The starting design is a nanobody against a Larkinella protein containing a sugar 3,4-ketoisomerase QdtA cupin domain. It meets the target mainly through CDR2 and CDR3. All structures and binding outcomes here are computed predictions, not measurements.

Target sequence: MATLYTLKSVKDQITELEKLTGLSFQRSYLIYKVPPGQLRGQHRHQNNHSILFCLTGTVTVFVQSAGCDAFYHLNNPNQALHLIPSDWRLLYDFSPDCIVLALASDLYSRLDYISEPYRPVLLPDKESVLN

Starting nanobody, numbered sequentially rather than by an antibody scheme: EVQVVESGGGLVQPGGSLRLSCAASGFTSSGSRIQYAWYRQAPGNQHERVAIISNLNILIYRDSVKGRFTISRDNAKNTGYLQMNSLKSEDTAVYYCATPDLGDDPYRNTEPYWGQGTQVTVSS

Co-folded model of the target and the binder:
């Protein structure tokens, strides 16, 4: 089940995350300049843990665990979303200036990826919520 | 090189139907990895999302077209489709298709390939 942390450290967020999660991180990557309305992610993992930050702008992370669905609206760089391997994730509704930093516990492996969601995915229409 | 070409636009009366096509060519990825997104723009307005079909067939529709428009894809032809039924004057716009090439990395953000657009006019 995913966990959203609000970090207190201004100088060493990685050390704080390692204490909170017990993880060591082995890679990172950025997601940026995602065209409006496009989707990213659409997978879970066998072993890999991920931490997501929204460094600027906003993004919505849809997370499907075995028992529930959840939406996380990331809009502040002190928010760190921990996704465990079983959390199926989909990122959407990126703002034009959005930059997401991802940290990963494992080195990249194509065999670690599981594409199938647990249940049919139902995404709300952002426009019906905002105007 | 990579090309995206929309077709199928035209003039119809209210209540009519059109089927738009988005032909994608020159991609290194198979069609099973391509997302298709339809956007539209009327004069004086910003681009607005109409529909998306992901590589896993996850669907998003704009509320105003839900139940009237259907997005689909043919992976063998690298082509996405937008079936537009029960057209209204408010649907009048230039319709654009966008297809990002994700390759082997579902998070790599490459600029999507856009077509030139196809005009849809709904007028009595």
């Amino acid at each position: 089940m995913a966990t959203l942390y609000t970090l207190k450290s201004v100088k060493d967020q990685i050390t704080e995350l390692e204490k909170l999660t017990g993880l060591s991180f082995q890679r990172s990557y950025l997601i940026y300049k995602v065209p409006p309305g496009q989707l990213r992610g659409q997978h879970r993992h066998q072993n890999n843990h991920s931490i997501l930050f929204c460094l600027t702008g906003t993004v919505t992370v849809f997370v499907q665990s075995a028992g529930c669905d959840a939406f996380y609206h990331l809009n502040n760089p002190n928010q760190a979303l921990h996704l465990i391997p079983s959390d199926w994730r989909l990122l959407y509704d990126f703002s034009p200036d959005c930059i997401v930093l991802a940290l990963a516990s494992d080195l990249y492996s194509r065999l670690d990826y599981i594409s199938e969601p647990y249940r049919p995915v139902l995404l709300p229409d952002k426009e019906s919520v905002l105007n | 090189e990579v090309q995206v070409v929309e077709s199928g636009g035209g003039l119809v009366q209210p209540g009519g139907s059109l089927r738009l096509s988005c032909a994608a060519s020159g991609f290194t990825s198979s069609g099973s990895r391509i997302q298709y997104a339809w956007y539209r723009q009327a004069p004086g307005n910003q681009h607005e999302r109409v529909a998306i079909i992901s590589n896993l067939n996850i669907l998003i529709y704009r509320d105003s077209v839900k139940g009237r428009f259907t997005i689909s894809r043919d992976n063998a032809k690298n082509t996405g489709y937008l079936q537009m039924n029960s057209l209204k004057s408010e649907d009048t716009a230039v319709y654009y298709c966008a297809t990002p090439d994700l390759g082997d990395d579902p998070y790599r953000n490459t600029e999507p390939y856009w077509g030139q657009g196809t005009q849809v006019t709904v007028s009595s």

In CDR2, Ile58 and Ile60 rest on a hydrophobic patch formed by target Leu39, Trp88, Leu90, Val121 and Leu123, while Ser54 and Asn55 hydrogen-bond to target Gln42. In CDR3, Pro100 lies against target Gln38, and Tyr107 sits among target Tyr29, Ile31, Arg40, Gly41 and His43. Framework Arg49 forms salt bridges with target Asp93 and Asp125. Each variant mutates the best nanobody so far, the incumbent, and is compared with it.

Q: What happens with leucine in place of Ile60 and phenylalanine in place of Pro106?

A: The variant is a poorer predicted binder, so the start remains the incumbent. Ile60 contacts target Leu39 and Leu123, while Pro106 only grazes the surface around target Arg40. The variant has no reliable pose, leaving the new contacts unknown and the two effects inseparable.

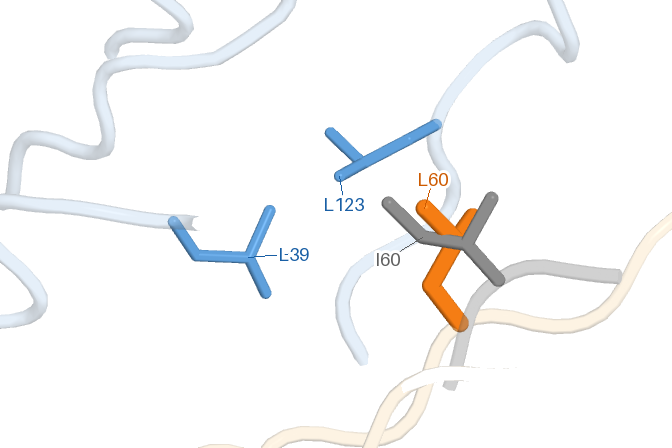
Leucine (orange) in place of Ile60 (gray), with target Leu39 and Leu123 (blue). The close-ups each come from a single predicted structure, whose polar contacts are dashed; the text follows the consensus of the predictions, so the two can differ.

Q: How does asparagine in place of Leu56 fare?

A: It is predicted to impair binding. Leu56 lies against target Gln42 and Ser115, and with asparagine the nanobody cannot be placed confidently. The two side chains are similar in size, which suggests that leucine's nonpolar surface matters.

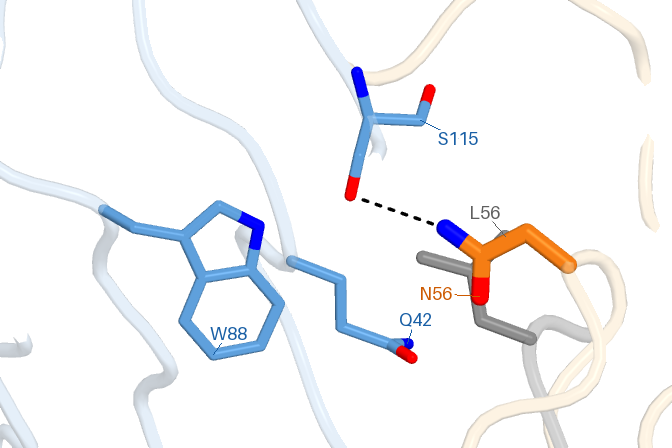
Asparagine in place of Leu56, with target Gln42, Trp88 and Ser115.

Q: What does tyrosine in place of Ile58 do?

A: By the model, the nanobody becomes far less likely to bind. Ile58 nestles among target Trp88, Leu90, Val121 and Leu123, whereas the variant finds no dependable pose. A large ring with a polar tip probably cannot fit this hydrophobic site.

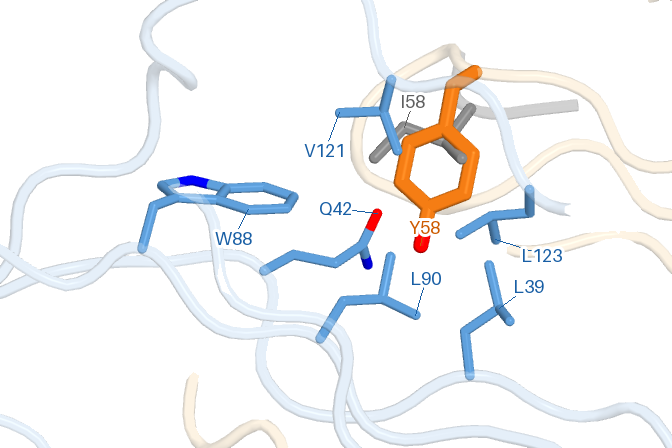
Tyrosine in place of Ile58, overlaid on the earlier pose, with target Trp88, Leu90, Val121 and Leu123.

Q: What about phenylalanine in place of Tyr107?

A: Predicted binding is about the same, and the incumbent stays. Without its hydroxyl, the ring loses the hydrogen bond to target His43 and several contacts, but keeps target Tyr29 and reaches target Tyr108. The backbone of binder Thr110 also gains a hydrogen bond to target Gln38, so gains may offset losses.

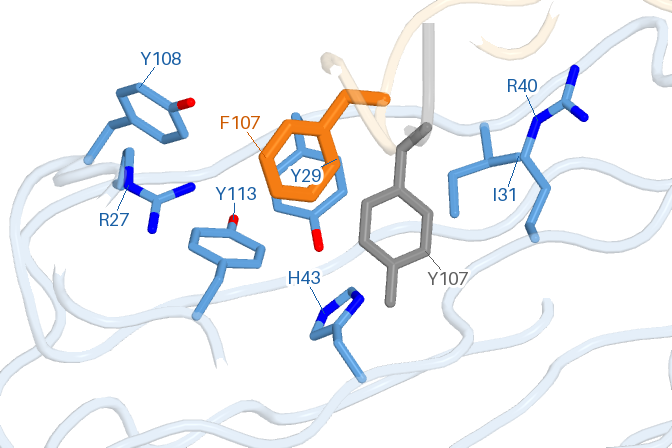
Phenylalanine in place of Tyr107, with target Tyr29, His43 and Tyr108.

Q: What follows from leucine in place of Pro106?

A: The result is a poorer predicted binder, with no trustworthy pose. Pro106 merely brushes target Arg40, Gly41, His43 and Tyr113, so its contacts explain little. Proline may instead hold CDR3 in shape, which would also fit the earlier variant with phenylalanine here.

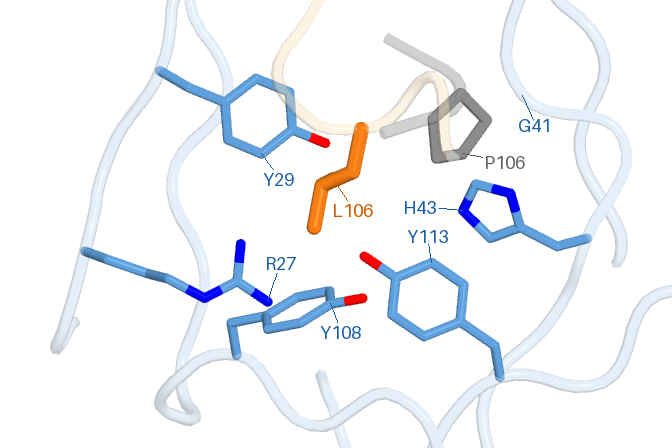
Leucine in place of Pro106, with target Gly41, His43 and Tyr113.

Q: How does the design respond to proline in place of Tyr107?

A: It is less likely to bind, by the model, and its placement becomes uncertain. Proline removes the ring that lies against target Tyr29 and restricts the backbone. Since phenylalanine is tolerated, either is a likelier cause than losing the hydrogen bond to target His43.

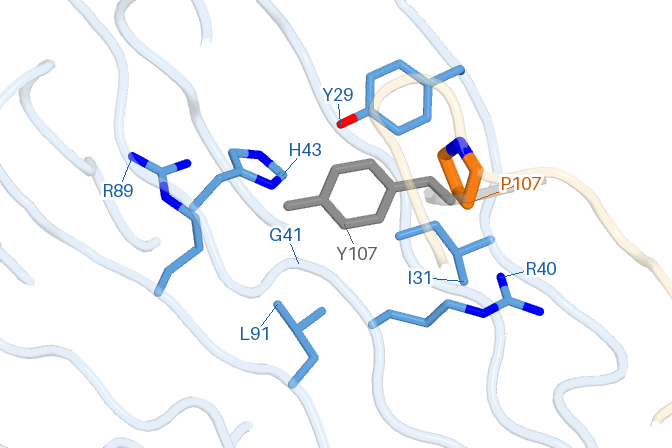
Proline in place of Tyr107, with target Tyr29, Ile31, Arg40 and His43.

Q: What is the effect of valine in place of Ile58?

A: This variant is a far better predicted binder and becomes the incumbent. Valine keeps target Leu90, Val121 and Leu123 but no longer reaches target Trp88, and binder Ile52 and Tyr107 shed some contacts too. Lost contacts hardly explain the gain. Possibly a side chain one carbon smaller, still branched at the beta carbon, lets CDR2 settle more comfortably.

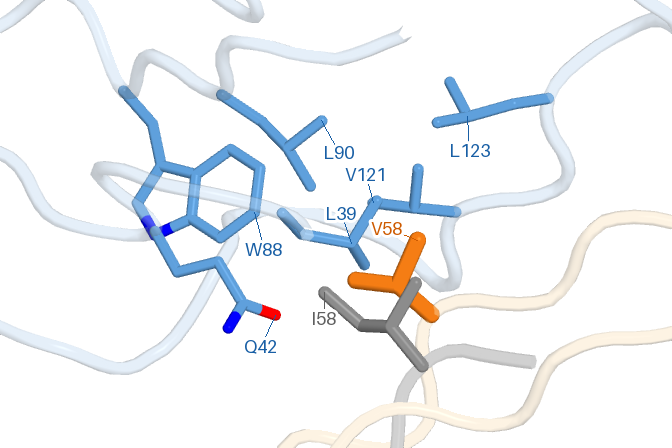
Valine in place of Ile58, with target Trp88, Leu90, Val121 and Leu123.

Q: What happens with leucine in place of Pro100 and phenylalanine in place of Tyr107?

A: Together they are predicted to improve binding, and both are carried forward. In the Val58 design, Pro100 only skims target Gln38, and Tyr107 only skims target Tyr108. Now Leu100 rests against target Gln38, and Phe107 against target Tyr29 and Tyr108. Fuller packing plausibly helps, though neither mutation is tested alone in this background.

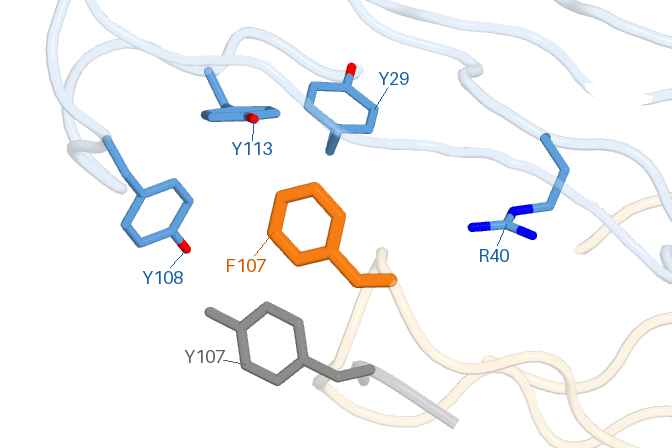
Phenylalanine in place of Tyr107, with target Tyr29, Arg40, Tyr108 and Tyr113.

Q: How does methionine in place of Val58 fare?

A: It is predicted to impair binding greatly. Valine sits among target Leu39, Leu90, Val121 and Leu123, but methionine meets target Pro117 instead. Hydrogen bonds from binder Asn55 to target Gln42 and from binder Leu59 to target Leu123 disappear. The longer side chain seems to push CDR2 out of position.

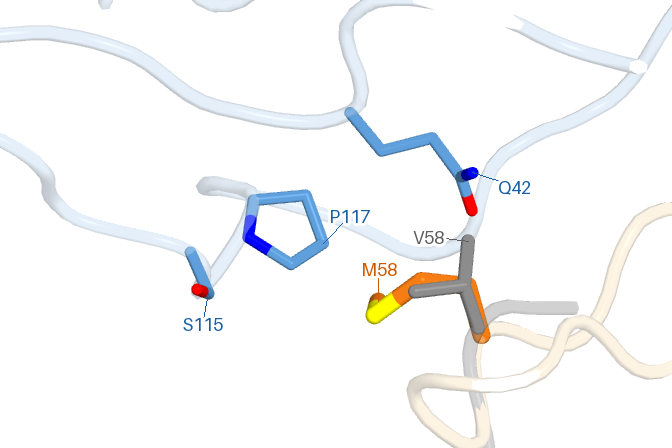
Methionine in place of Val58, with the old binder overlaid on the new pose, near target Gln42, Ser115 and Pro117.

Q: What about phenylalanine in place of Leu59 with valine in place of Ile60?

A: The pair gives a far poorer predicted binder. Position 59 keeps its backbone hydrogen bonds with target Val121 and Leu123, while position 60 trades target Tyr92 for Asp125. Farther away, binder Gln35 and Asn109 lose hydrogen bonds to target Gly37 and Lys33. These losses may contribute, but neither mutation can be singled out.

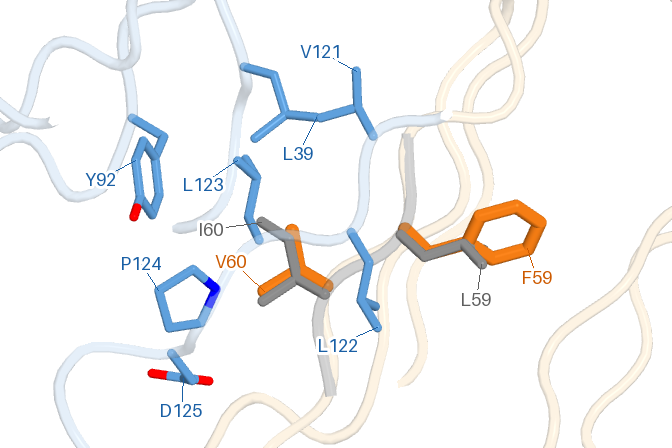
Phenylalanine in place of Leu59 and valine in place of Ile60, with target Tyr92, Val121, Leu123 and Asp125.

Q: What comes of leucine in place of Val58, glutamate in place of Leu59 and tyrosine in place of Phe107?

A: The variant is much less likely to bind, by the model. Leu58 keeps target Val121 but leaves the rest of valine's site for target Gln42, Trp88 and Pro117. Glu59 loses the backbone pairing with target Val121 and Leu123, and Tyr107 leaves both target tyrosines, only grazing target Arg40. The nanobody appears to shift, though each mutation's share is unknown.

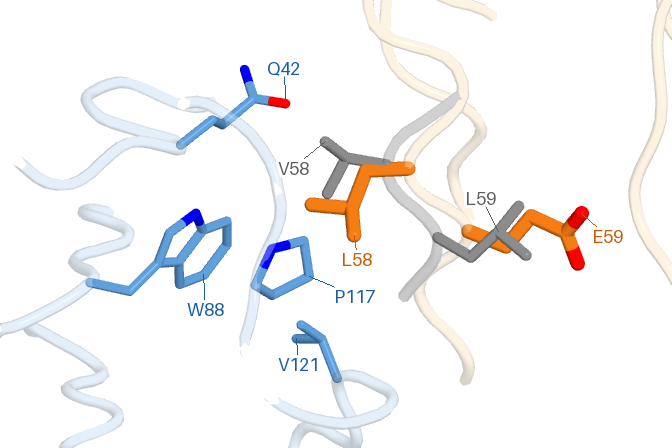
Leucine in place of Val58 and glutamate in place of Leu59, with the old binder overlaid on the new pose, near target Gln42, Trp88, Pro117 and Val121.

Q: What does proline in place of Leu59 do?

A: It is predicted to impair binding severely, and no reliable pose emerges. Leu59 pairs with the backbone of target Val121 and Leu123, much as neighbouring beta strands do. Proline lacks an amide hydrogen to donate, so it probably breaks that pairing.

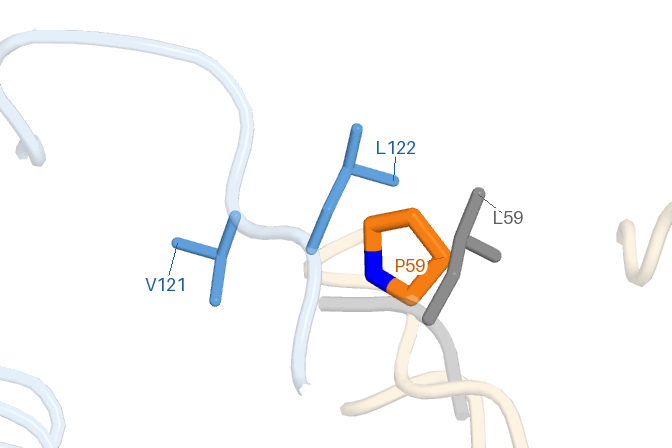
Proline in place of Leu59, with target Val121 and Leu122.

Q: What is the effect of aspartate in place of Tyr61?

A: A far poorer predicted binder results. Tyr61 lies against target Leu122, whereas aspartate makes only glancing contact with target Leu123, Pro124 and Asp125. The likely costs are lost hydrophobic packing and a negative charge brought near target Asp125.

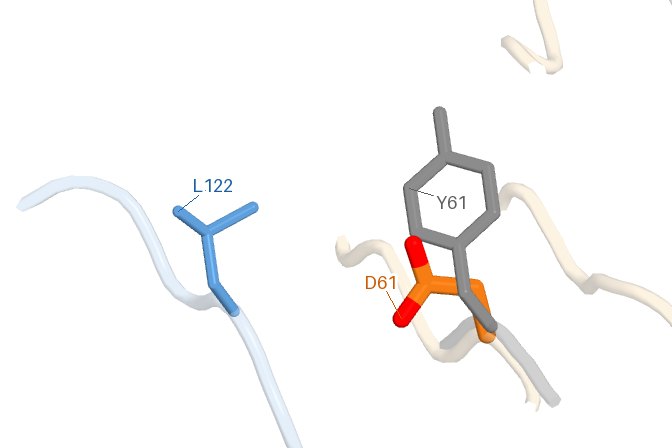
Aspartate in place of Tyr61, with target Leu122.

Q: How do threonine in place of Gln35, leucine in place of Asn55 and threonine in place of Leu102 fare?

A: By the model, this variant is far less likely to bind. The shorter Thr35 loses the hydrogen bond to the backbone of target Gly37, and nonpolar Leu55 cannot keep the one to target Gln42. Thr102 gives up a faint contact with that same glutamine. The two lost bonds are a plausible cause, though no mutation is isolated.

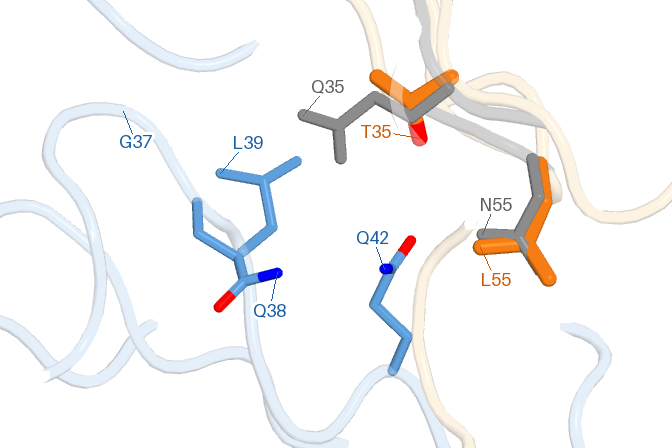
Threonine in place of Gln35 and leucine in place of Asn55, with target Gly37 and Gln42.

Q: What comes of aspartate in place of Asn55, valine in place of Leu102 and valine in place of Thr110?

A: The variant is more likely to bind, by the model, and takes over as incumbent. Asp55 preserves the hydrogen bond to target Gln42, and Val102 has no lasting contact. Where Thr110 only brushes target Gln38, Val110 packs against it and bonds to it through the backbone. Binder Arg108 gains a similar bond, and binder Glu111 meets target Pro35. A closer CDR3 fit may explain the gain, but the credit belongs to the set.

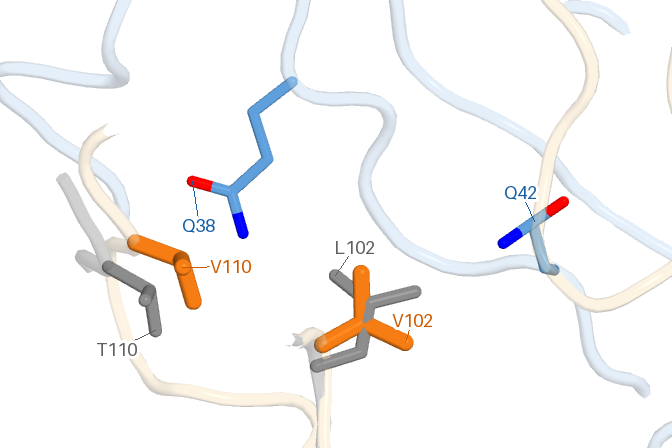
Valine in place of both Thr110 and Leu102, with target Gln38 and Gln42.

Q: What happens with isoleucine in place of Leu56 and tyrosine in place of both Phe107 and Arg108?

A: The combination is a poorer predicted binder. Ile56 keeps target Gln42 but loses target Ser115, and Tyr107 gains a hydrogen bond to target Tyr113 but leaves target Tyr29. Binder position 108 retains its backbone bond to target Gln38, although Val110 no longer packs there. Across the three mutations, lost packing seems to outweigh the new bond.

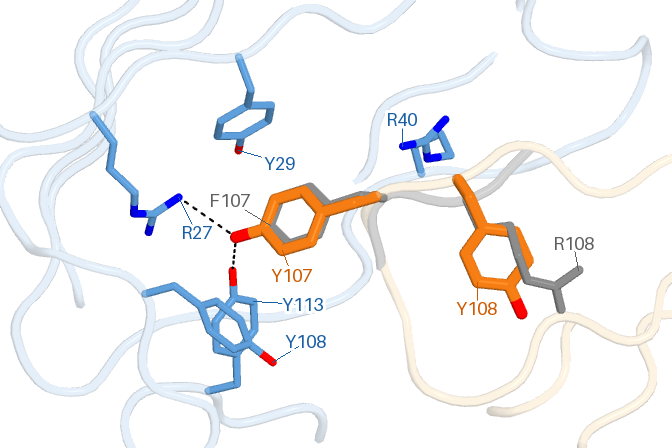
Tyrosine in place of binder Phe107 and Arg108, with target Tyr29, Arg40, Tyr108 and Tyr113.

Q: What about aspartate in place of Leu59?

A: It is predicted to impair binding greatly. The backbone pairing with target Val121 and Leu123 disappears, as does the salt bridge from binder Arg49 to target Asp125. Aspartate favors strand conformations less than leucine does and brings charge to a hydrophobic stretch, either of which could unsettle the pairing.

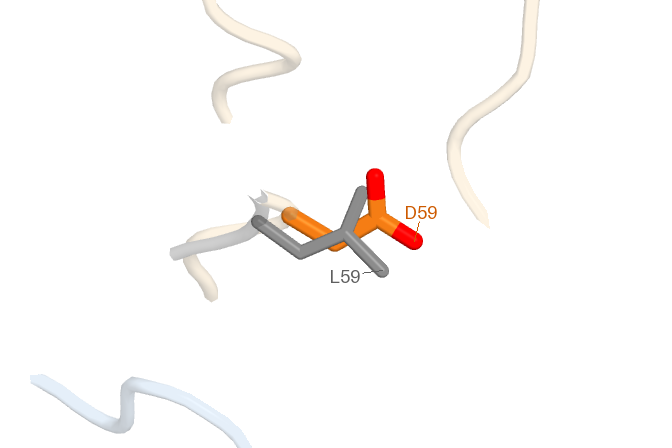
Aspartate in place of Leu59, with the old binder overlaid on the new pose and no target residue near enough to draw.

The best design overall carries Asp55, Val58, Leu100, Val102, Phe107 and Val110. It is a far better predicted binder than the start, with a confidently modelled interface.

Final sequence: EVQVVESGGGLVQPGGSLRLSCAASGFTSSGSRIQYAWYRQAPGNQHERVAIISDLNVLIYRDSVKGRFTISRDNAKNTGYLQMNSLKSEDTAVYYCATLDVGDDPFRNVEPYWGQGTQVTVSS

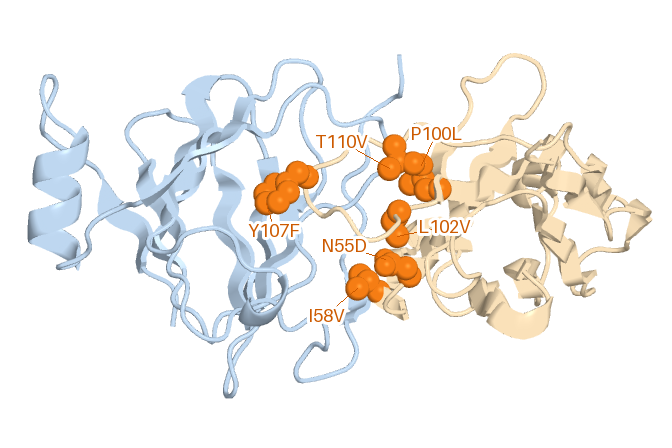
The final complex, with the target pale blue, the binder pale orange and side chains that differ from the start as orange spheres.

The predictions favor a CDR2 that pairs with the backbone of target Val121 and Leu123. Compact, beta-branched valine suits binder position 58, followed by Leu59, Ile60 and Tyr61 along the hydrophobic stretch. Around target Gln42, they favor hydrogen-bonding side chains at binder positions 54 and 55, with leucine at 56. The best design also keeps Arg49 against target Asp93 and Asp125, and Gln35 bonded to target Gly37.

In CDR3, the predictions favor Pro106 and an aromatic ring at 107 against target Tyr29 and Tyr108. Nonpolar Leu100 and Val110 pack against target Gln38, though each is supported only in combination with other mutations. The choices to avoid are long or bulky side chains at binder position 58, proline or a negative charge at 59, aspartate at 61, asparagine at 56, and the loss of either Pro106 or the ring at 107.